# Designing a minibinder for Phage Tail Protein X

A tryptophan, flanked by a methionine and an aspartate, is the only aromatic residue at this site on bacterial Phage Tail Protein X. Our candidate partner is a helical minibinder of 86 residues. The structures and every change in binding come from computation, and no experiment has confirmed them.

The target sequence is: MDRKVDIYTTLQGDMWDGISHKVYGSDRYSMELIKANIRYANVVKFSSGIDLICPDIPSTSEILPPWRQQ

The binder starts as: SNFFEFFFKSPEVKELFESLAKAFSKDVSKKEFLELFKEAFEMYIKNGGDRDKTFAFLRKKLKGKASEDTIRLMALLIMVLVEMAL

A model of the two together, with the target as the first chain:
């Protein structure tokens, strides 16, 4: 589909780090994901059907050089 | 100094702290949660915002208090609190 502000719809039992891994390929971006969805920051385990904003993180649009990730 | 007053000047940080402390109340007391937040904040400032080291510290402090999944999440959310409080 189209992009730029992608939406991830949660599945039952999702947690922030798992969602980051599904969306960005790494749990490294969990904090950025949470900050974009701060109203849900208190959610420990998600029910299905919650729509989360997945911000573009420059490092995920291309594989980061080692010095950017270390 | 008075970390409680400092951190809770922001209504957003205060509300999030209270919500998270309640969400994890079966795993850690509110007092323990506050101490973890305080310790993480101090470490994060001292290590120049090193997320990996601060996360590892929190996971070590929480070891045995909950499942590994819950520990990872709690540590992650404490780090969010820390960054919001800056």
């Amino acid at each position: 589909m189209d992009r730029k502000v992608d939406i991830y719809t949660t599945l039952q039992g999702d947690m922030w780090d798992g969602i980051s891994h599904k969306v960005y390929g790494s749990d490294r971006y969990s904090m950025e994901l949470i900050k974009a969805n701060i109203r849900y920051a208190n959610v420990v385990k998600f029910s299905s059907g919650i729509d989360l904003i997945c911000p573009d993180i420059p490092s995920t649009s291309e594989i980061l050089p080692p010095w950017r990730q270390q | 100094s008075n970390f409680f007053e400092f951190f809770f000047k922001s209504p957003e940080v205060k509300e999030l702290f209270e919500s998270l402390a309640k969400a994890f109340s079966k795993d850690v007391s509110k007092k323990e949660f506050l101490e973890l937040f305080k310790e993480a904040f101090e470490m994060y400032i001292k290590n120049g915002g090193d997320r990996d080291k601060t996360f590892a510290f929190l996971r070590k402090k929480l070891k045995g208090k909950a499942s590994e999944d819950t520990i990872r999440l709690m540590a992650l959310l404490i780090m969010v609190l820390v960054e919001m409080a800056l």

The binder's helix 5 lies along the target's Met15, Trp16, Met31, Ile34 and Ile38, with salt bridges to Asp17 and Lys35. Helix 2 meets the target's loop residues Asn42 and Val44, while helix 4 reaches its Arg28 and Glu32. Each round makes one mutation in the template, the best binder so far, and compares the result with it.

## D69E

Does a longer acid at position 69 of helix 5 matter? D69E leaves predicted affinity about the same, so the template stands. Glutamate rests against the target's Met15 just as aspartate does. Elsewhere, the binder's Ser19 gains a hydrogen bond to the target's Asn42, while its Asp52 loses a salt bridge to the target's Arg28.

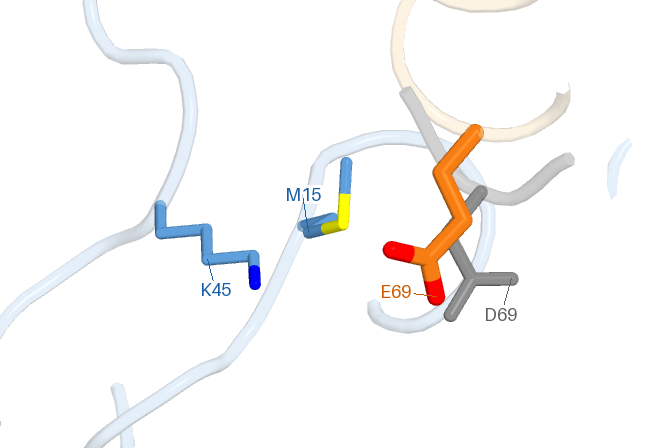
D69E, with the old side chain in gray, the new one in orange and the target's Met15 and Lys45 in blue. Here and below, any dashes link polar atoms that lie close in one sampled model; the text goes by what most predictions agree on, which may be fewer bonds.

## R51Q

What happens when Arg51 in helix 4 becomes a neutral glutamine? R51Q is predicted to weaken binding and is dropped. Arginine lies against the target's Met31 and forms a salt bridge with Glu32, whereas glutamine only grazes Met31. The packing and charge pairing apparently outweigh any repulsion from the target's nearby Lys35.

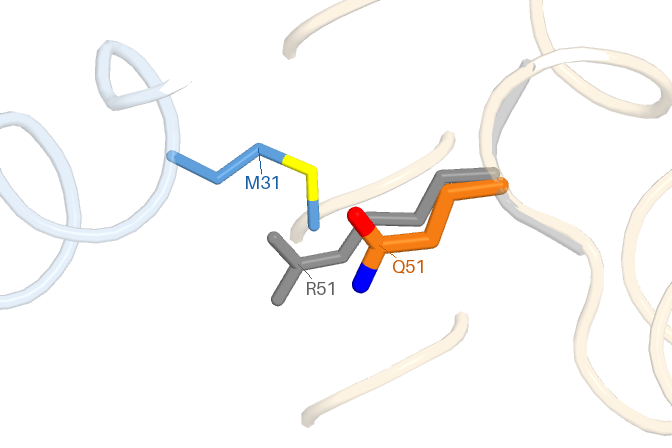
R51Q beside the target's Met31, with the old binder laid onto the new pose.

## L73N

How does asparagine compare with leucine at position 73 of helix 5? With L73N, predicted affinity increases greatly, and this design becomes the template. Leucine packs against the target's Met15, Trp16 and Val44. Asparagine keeps the Met15 contact and hydrogen-bonds to the backbone of Trp16 and Asp17, as well as to the Asp17 side chain. The binder's Leu77 also settles against Trp16.

An amide can both donate and accept hydrogen bonds, so it probably satisfies polar groups that leucine can only cover.

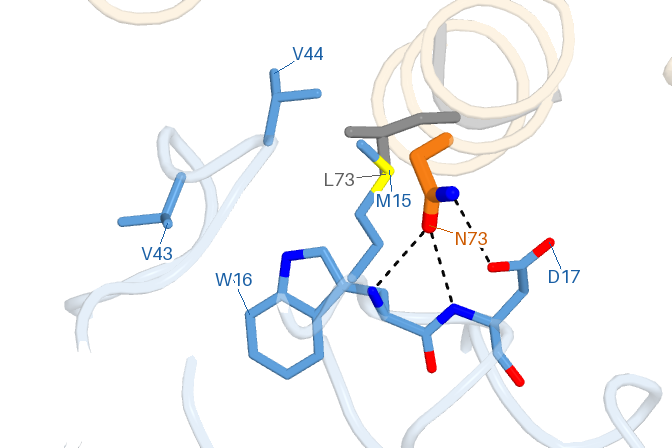
L73N among the target's Met15, Trp16, Asp17, Val43 and Val44.

## M79K

Can lysine stand in for Met79, further along helix 5? M79K is predicted to bind far worse, and methionine stays. The original side chain packs against the target's Met31, but the variant has no reliable modelled position on the target. Lysine is similarly long and flexible, so its charge is the likely difficulty at this nonpolar contact.

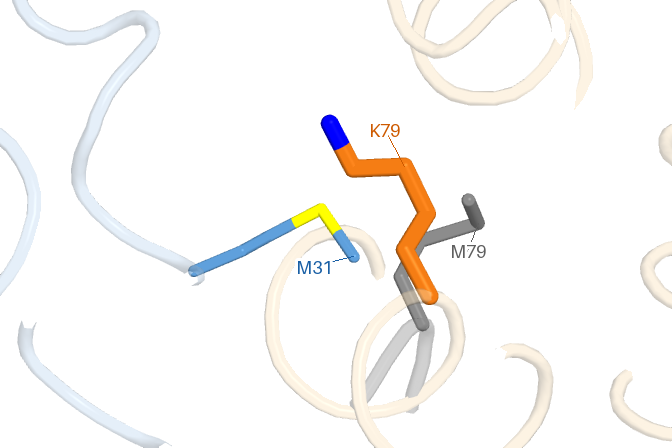
M79K near the target's Met31.

## R72Q

Suppose Arg72 in helix 5 becomes glutamine: what follows? R72Q is predicted to destabilize the complex severely and is set aside. The salt bridge to the target's Asp17 gives way to a glancing contact. The binder's neighboring Asn73 also loses its hydrogen bonds to Asp17, although Leu76 picks up the target's Ile34. Arginine may hold the aspartate where Asn73 can engage it.

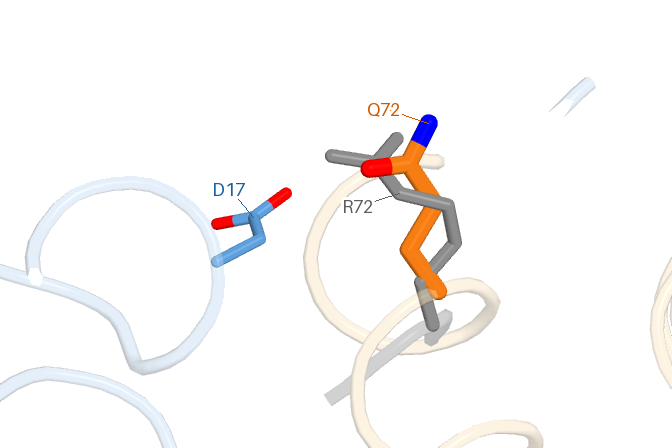
R72Q and the target's Asp17.

## L77I

Are leucine and isoleucine interchangeable at position 77 of helix 5? Predicted affinity decreases with L77I, so the template keeps leucine. Leu77 touches the target's Trp16, Ile34, Ala41 and Val44, while isoleucine retains only Ile34 and Ala41. The binder's Asn73 trades its Met15 contact and backbone hydrogen bonds for packing against the target's Val44, and the binder's Leu16 meets the target's Ile38. Branching closer to the backbone seems to alter how the helix sits.

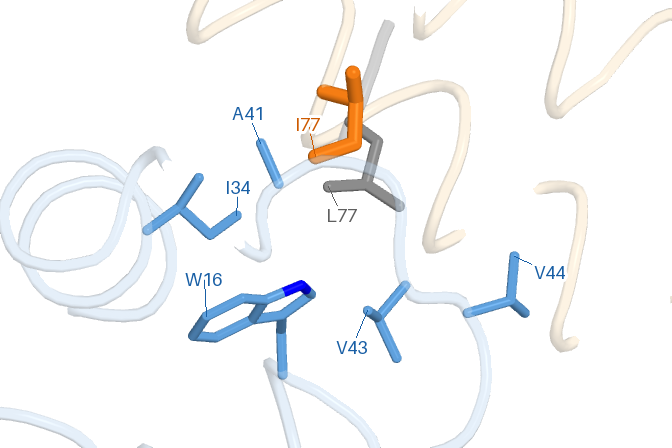
L77I among the target's Trp16, Ile34, Ala41, Val43 and Val44.

## F24Y

What does a hydroxyl on Phe24, in helix 2, do? F24Y is predicted to strengthen binding, and it joins L73N in the template. Either ring packs against the target's Val44. The binder's Asn73 now also packs against the target's Asp17, while Leu77 loses contact with the target's Trp16. No hydrogen bond from the hydroxyl to the target appears, so the contacts do not clearly explain the gain.

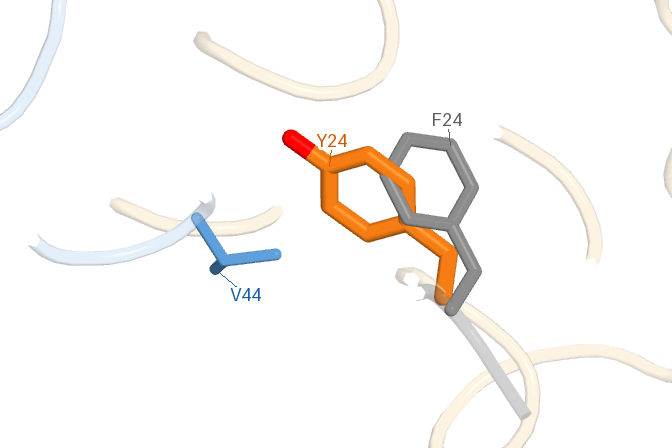
F24Y against the target's Val44.

## N73L

With Tyr24 in place, what comes of returning position 73 to leucine? N73L is predicted to bind much worse, and Asn73 remains. Leucine packs only against the target's Val44 and cannot supply the hydrogen bonds to Trp16 and Asp17. The binder's Ser19 and Ala23 let go of the target's Asn42, and its Leu76 shifts from the target's Asp17 toward Met31 and Ile34. The reversal supports the inference that this spot needs a polar partner.

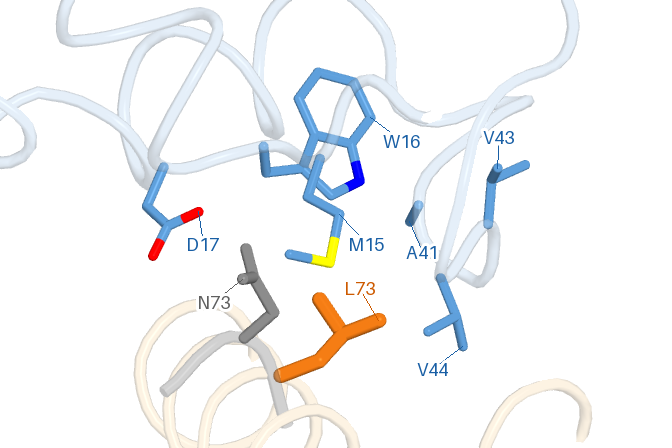
N73L with the target's Met15, Trp16, Asp17, Ala41, Val43 and Val44.

## L77D

How would an aspartate fare at position 77? L77D is predicted to weaken binding drastically and goes no further. In the current template, Leu77 sits against the target's Ile34 and Ala41, whereas the variant cannot be placed on the target with confidence. A carboxylate here would probably have to shed water without finding a compensating charge.

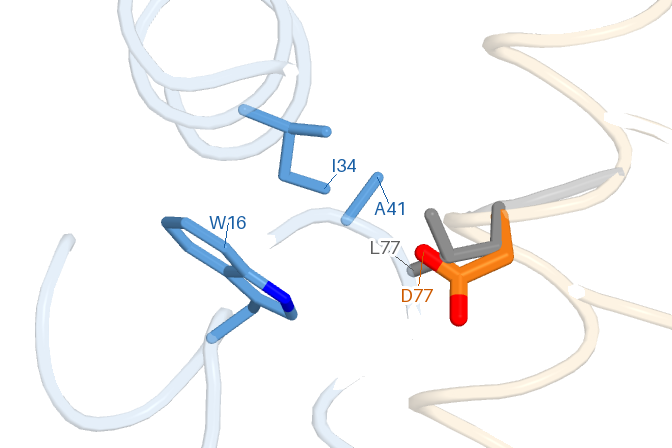
L77D near the target's Trp16, Ile34 and Ala41, with the variant laid onto the earlier design's pose.

## L76S

What if Leu76 in helix 5 shrinks to serine? L76S is predicted to destabilize the complex, so leucine is retained. Leucine packs against the target's Asp17 and Ser30, while serine merely brushes Ser30, Met31 and Ile34. The binder's Asn73 loses its hydrogen bonds to the target's Trp16 backbone and Asp17 side chain. New contacts from the binder's Arg72 and Val80, to the target's Asp27 and Lys35 respectively, do not make up the difference. Leucine's bulk may brace the neighboring polar network.

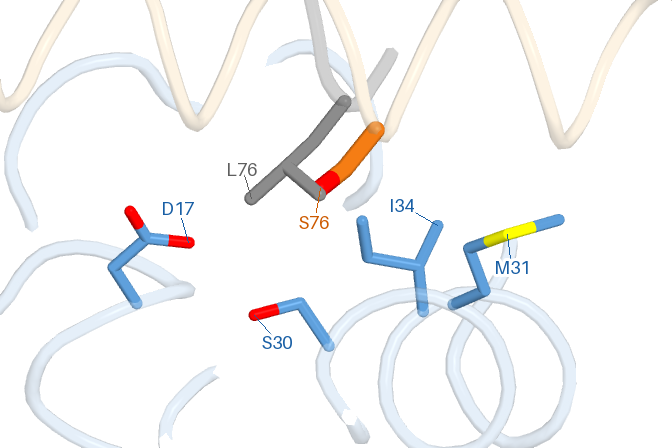
L76S with the target's Asp17, Ser30, Met31 and Ile34.

## N73Y

Can tyrosine do the work of Asn73? Predicted affinity decreases sharply with N73Y, and the template is unchanged. Tyrosine packs against the target's Met15, Asp17 and Val44 and still hydrogen-bonds to Asp17, but the bonds to the target's backbone are gone. The binder's Ala23, Asp69 and Leu76 also lose contacts, though Leu76 gains the target's Ile34. Polarity alone seems insufficient, and the ring is probably too large to reproduce the amide's geometry.

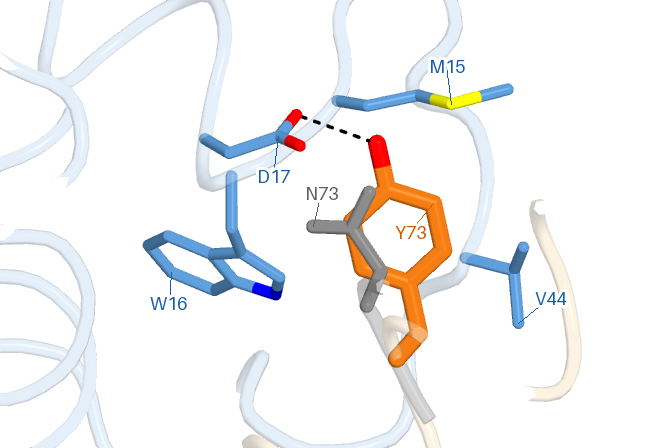
N73Y beside the target's Met15, Trp16, Asp17 and Val44.

## N73S

And what about serine, small and polar, at the same position? N73S is predicted to bind worse, though by less than the leucine or tyrosine variants, and it is not kept. Serine makes only faint contact with the target's Met15 and Val44 and forms none of asparagine's hydrogen bonds. The binder's Ala23 and Leu76 lose packing too. Serine is probably too short to reach those polar partners, but may intrude less than a bulky residue.

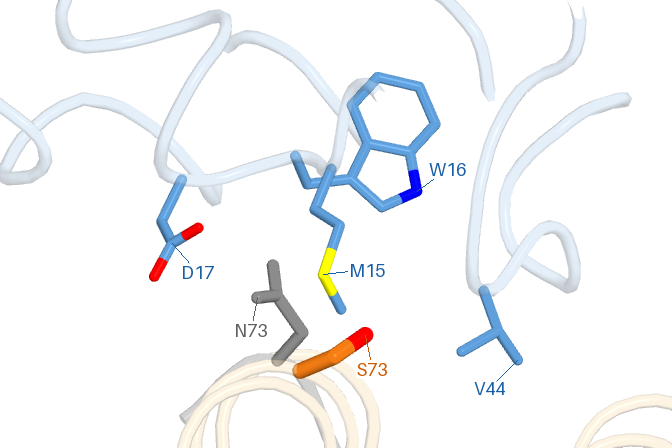
N73S near the target's Met15, Trp16, Asp17 and Val44.

## R72K

Is lysine equivalent to arginine at position 72? R72K is predicted to weaken binding greatly, so Arg72 stays. Despite its positive charge, lysine scarcely reaches the target's Asp17, and the salt bridge disappears. The binder's Asn73 stops packing against Asp17, and its Asp69 comes close to that like charge. Taken with the glutamine result, this suggests a need for arginine's reach and flat guanidinium group.

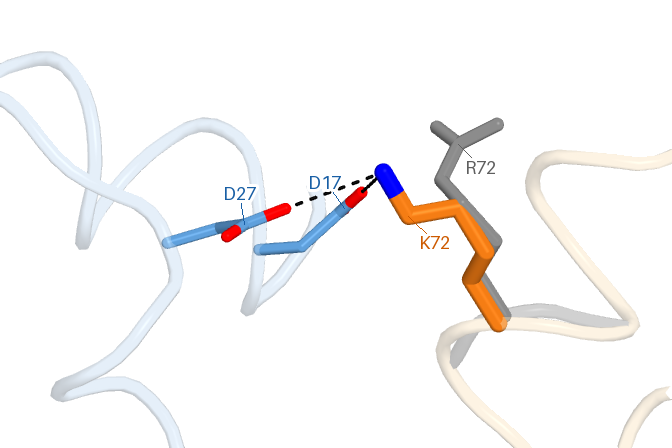
R72K with the target's Asp17 and Asp27.

## R51F

What does an aromatic ring offer in place of Arg51? R51F is predicted to destabilize the complex substantially and is discarded. Arginine both packs against the target's Met31 and pairs with Glu32, while the phenylalanine variant yields no dependable arrangement to inspect. Like glutamine, phenylalanine lacks the charge, and its rigid bulk may account for the larger loss.

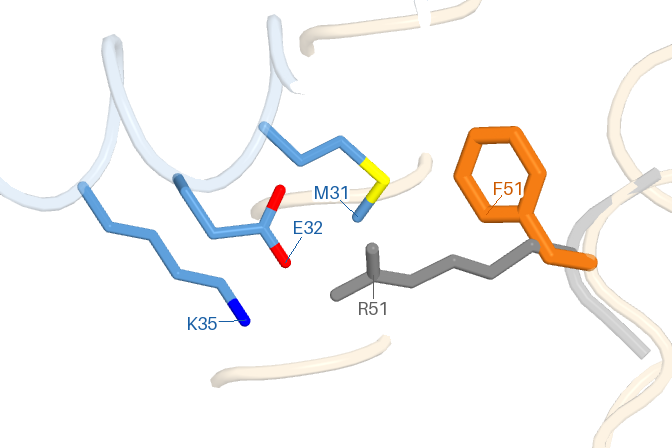
R51F near the target's Met31, Glu32 and Lys35, with the variant laid onto the earlier design's pose.

## L20F

How does enlarging Leu20 in helix 2 to phenylalanine play out? With L20F, predicted affinity decreases steeply, and the template keeps leucine. The ring adds the target's Ala41 to leucine's contact with Asn42, and the binder's Asp69 gains a salt bridge to the target's Lys45. However, the binder's Asn73 abandons its hydrogen bonds to the target's Trp16 and Asp17, moving to the Ala41 backbone and Val44. Extra bulk on one helix appears to displace an anchor on another.

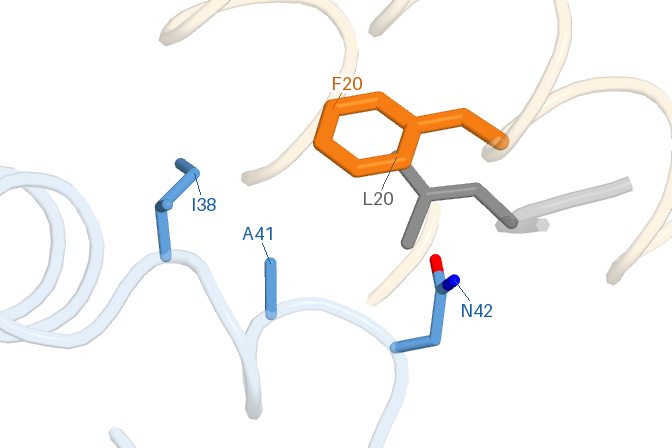
L20F beside the target's Ile38, Ala41 and Asn42.

## D52N

What is the effect of neutralizing Asp52 in helix 4? D52N is predicted to bind about as well as the template, which stays as it is. Aspartate forms a salt bridge with the target's Arg28, whereas asparagine has no lasting contact with the target. That bridge seems to contribute little, consistent with its loss in the D69E round.

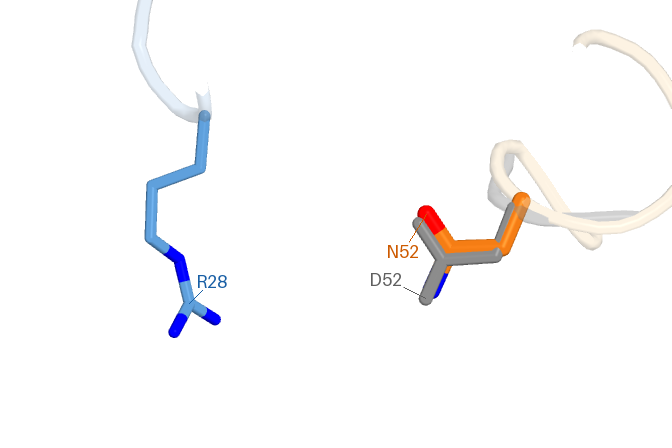
D52N and the target's Arg28.

## T70I

Does it matter if Thr70 in helix 5 becomes isoleucine? Predicted affinity is essentially unchanged by T70I, and the mutation is not carried forward. Threonine just skims the target's Met15, and isoleucine skims both Met15 and Val44. Both side chains branch near the backbone, and neither seems to reach far enough to pack firmly.

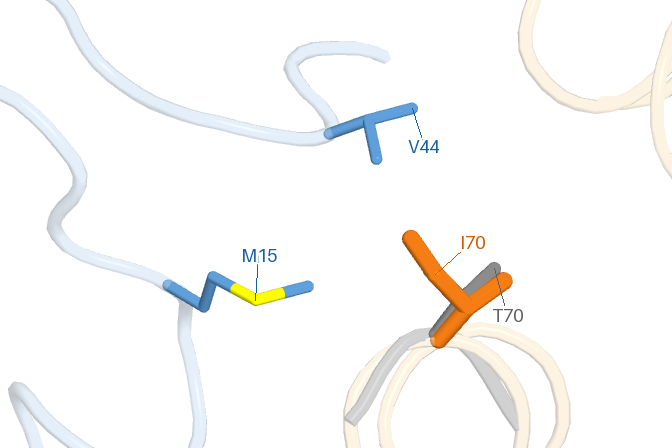
T70I near the target's Met15 and Val44.

## T70M

What about the longer methionine at position 70? T70M is predicted to weaken binding, so threonine remains. Methionine replaces the light touch on the target's Met15 with real packing against Val44. Meanwhile, the binder's Asn73 exchanges its hydrogen bonds to the target's Trp16 and Asp17 for one to the Val44 backbone. The added contact apparently costs more than it brings.

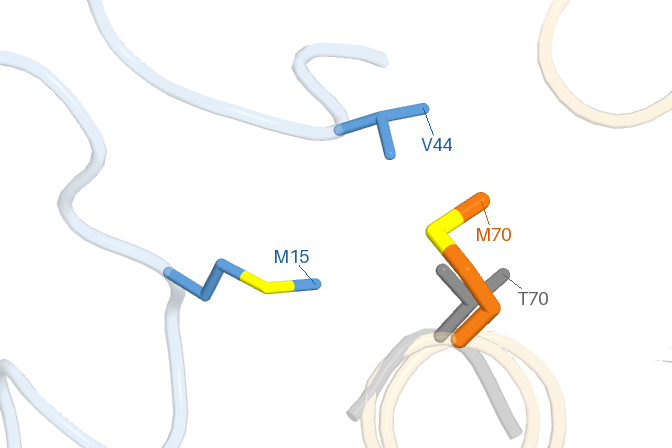
T70M beside the target's Met15 and Val44.

## L77F

How does phenylalanine behave in place of Leu77? L77F is predicted to bind far worse and is not adopted. The ring keeps contact with the target's Ile34 and Ala41 and adds Trp16, while the binder's Leu76 also reaches Ile34. Yet the binder's Ala23 leaves the target's Asn42, and its Asn73 swaps backbone hydrogen bonds at the target's Trp16 and Asp17 for one at Val44. As with isoleucine, a different nonpolar shape seems to push Asn73 out of register.

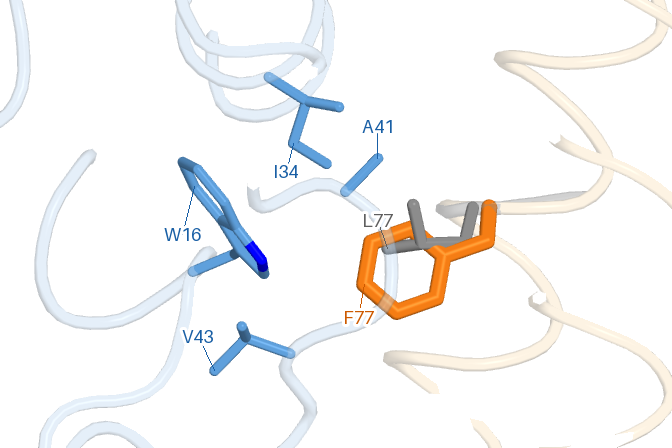
L77F among the target's Trp16, Ile34, Ala41 and Val43.

## The resulting design

The best design carries L73N and F24Y. It is predicted to bind far better than the starting binder, and its interface is modelled with confidence.

Its sequence is: SNFFEFFFKSPEVKELFESLAKAYSKDVSKKEFLELFKEAFEMYIKNGGDRDKTFAFLRKKLKGKASEDTIRNMALLIMVLVEMAL

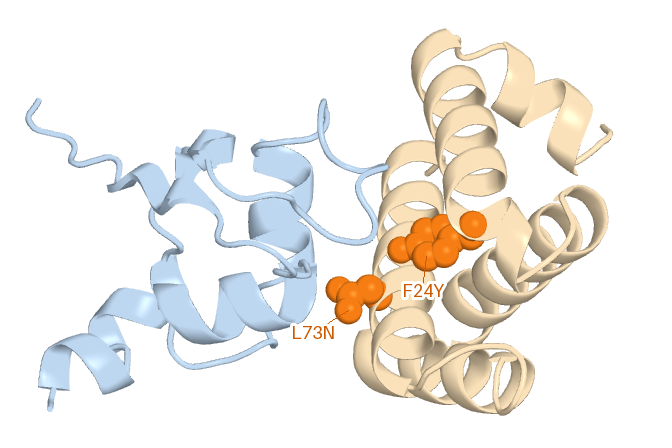
The whole final complex, with the target in pale blue, the binder in pale orange and the changed side chains, Tyr24 and Asn73, as orange spheres.

## What this target wants from a binder

Above all, the predictions favor a precise polar fit around the target's Trp16 and Asp17. The binder's Asn73 supplies an amide that reaches the backbone there, and its Arg72 pairs with the aspartate. Leucine, tyrosine and serine at 73 all lower predicted affinity, as do glutamine and lysine at 72.

Around that anchor, the models favor nonpolar side chains of the right shape: Leu76 beside the target's Asp17 and Ser30, Leu77 on Ile34 and Ala41, and Met79 on Met31. The binder's Val80, Glu83 and Met84 extend the interface, though their contributions are untested. On the other helices, the preference is for Arg51 facing the target's Met31 and Glu32, Leu20 against Asn42, and Tyr24 against Val44. Binder positions 52, 69 and 70 tolerate the conservative changes tried.

The predictions argue against charge at binder positions 77 and 79, against shrinking 76 to serine, and against removing the charge at 51. They also disfavor added bulk at 20 or 77 and a long side chain at 70, where new packing comes at the expense of Asn73's hydrogen bonds to the target's Trp16 and Asp17.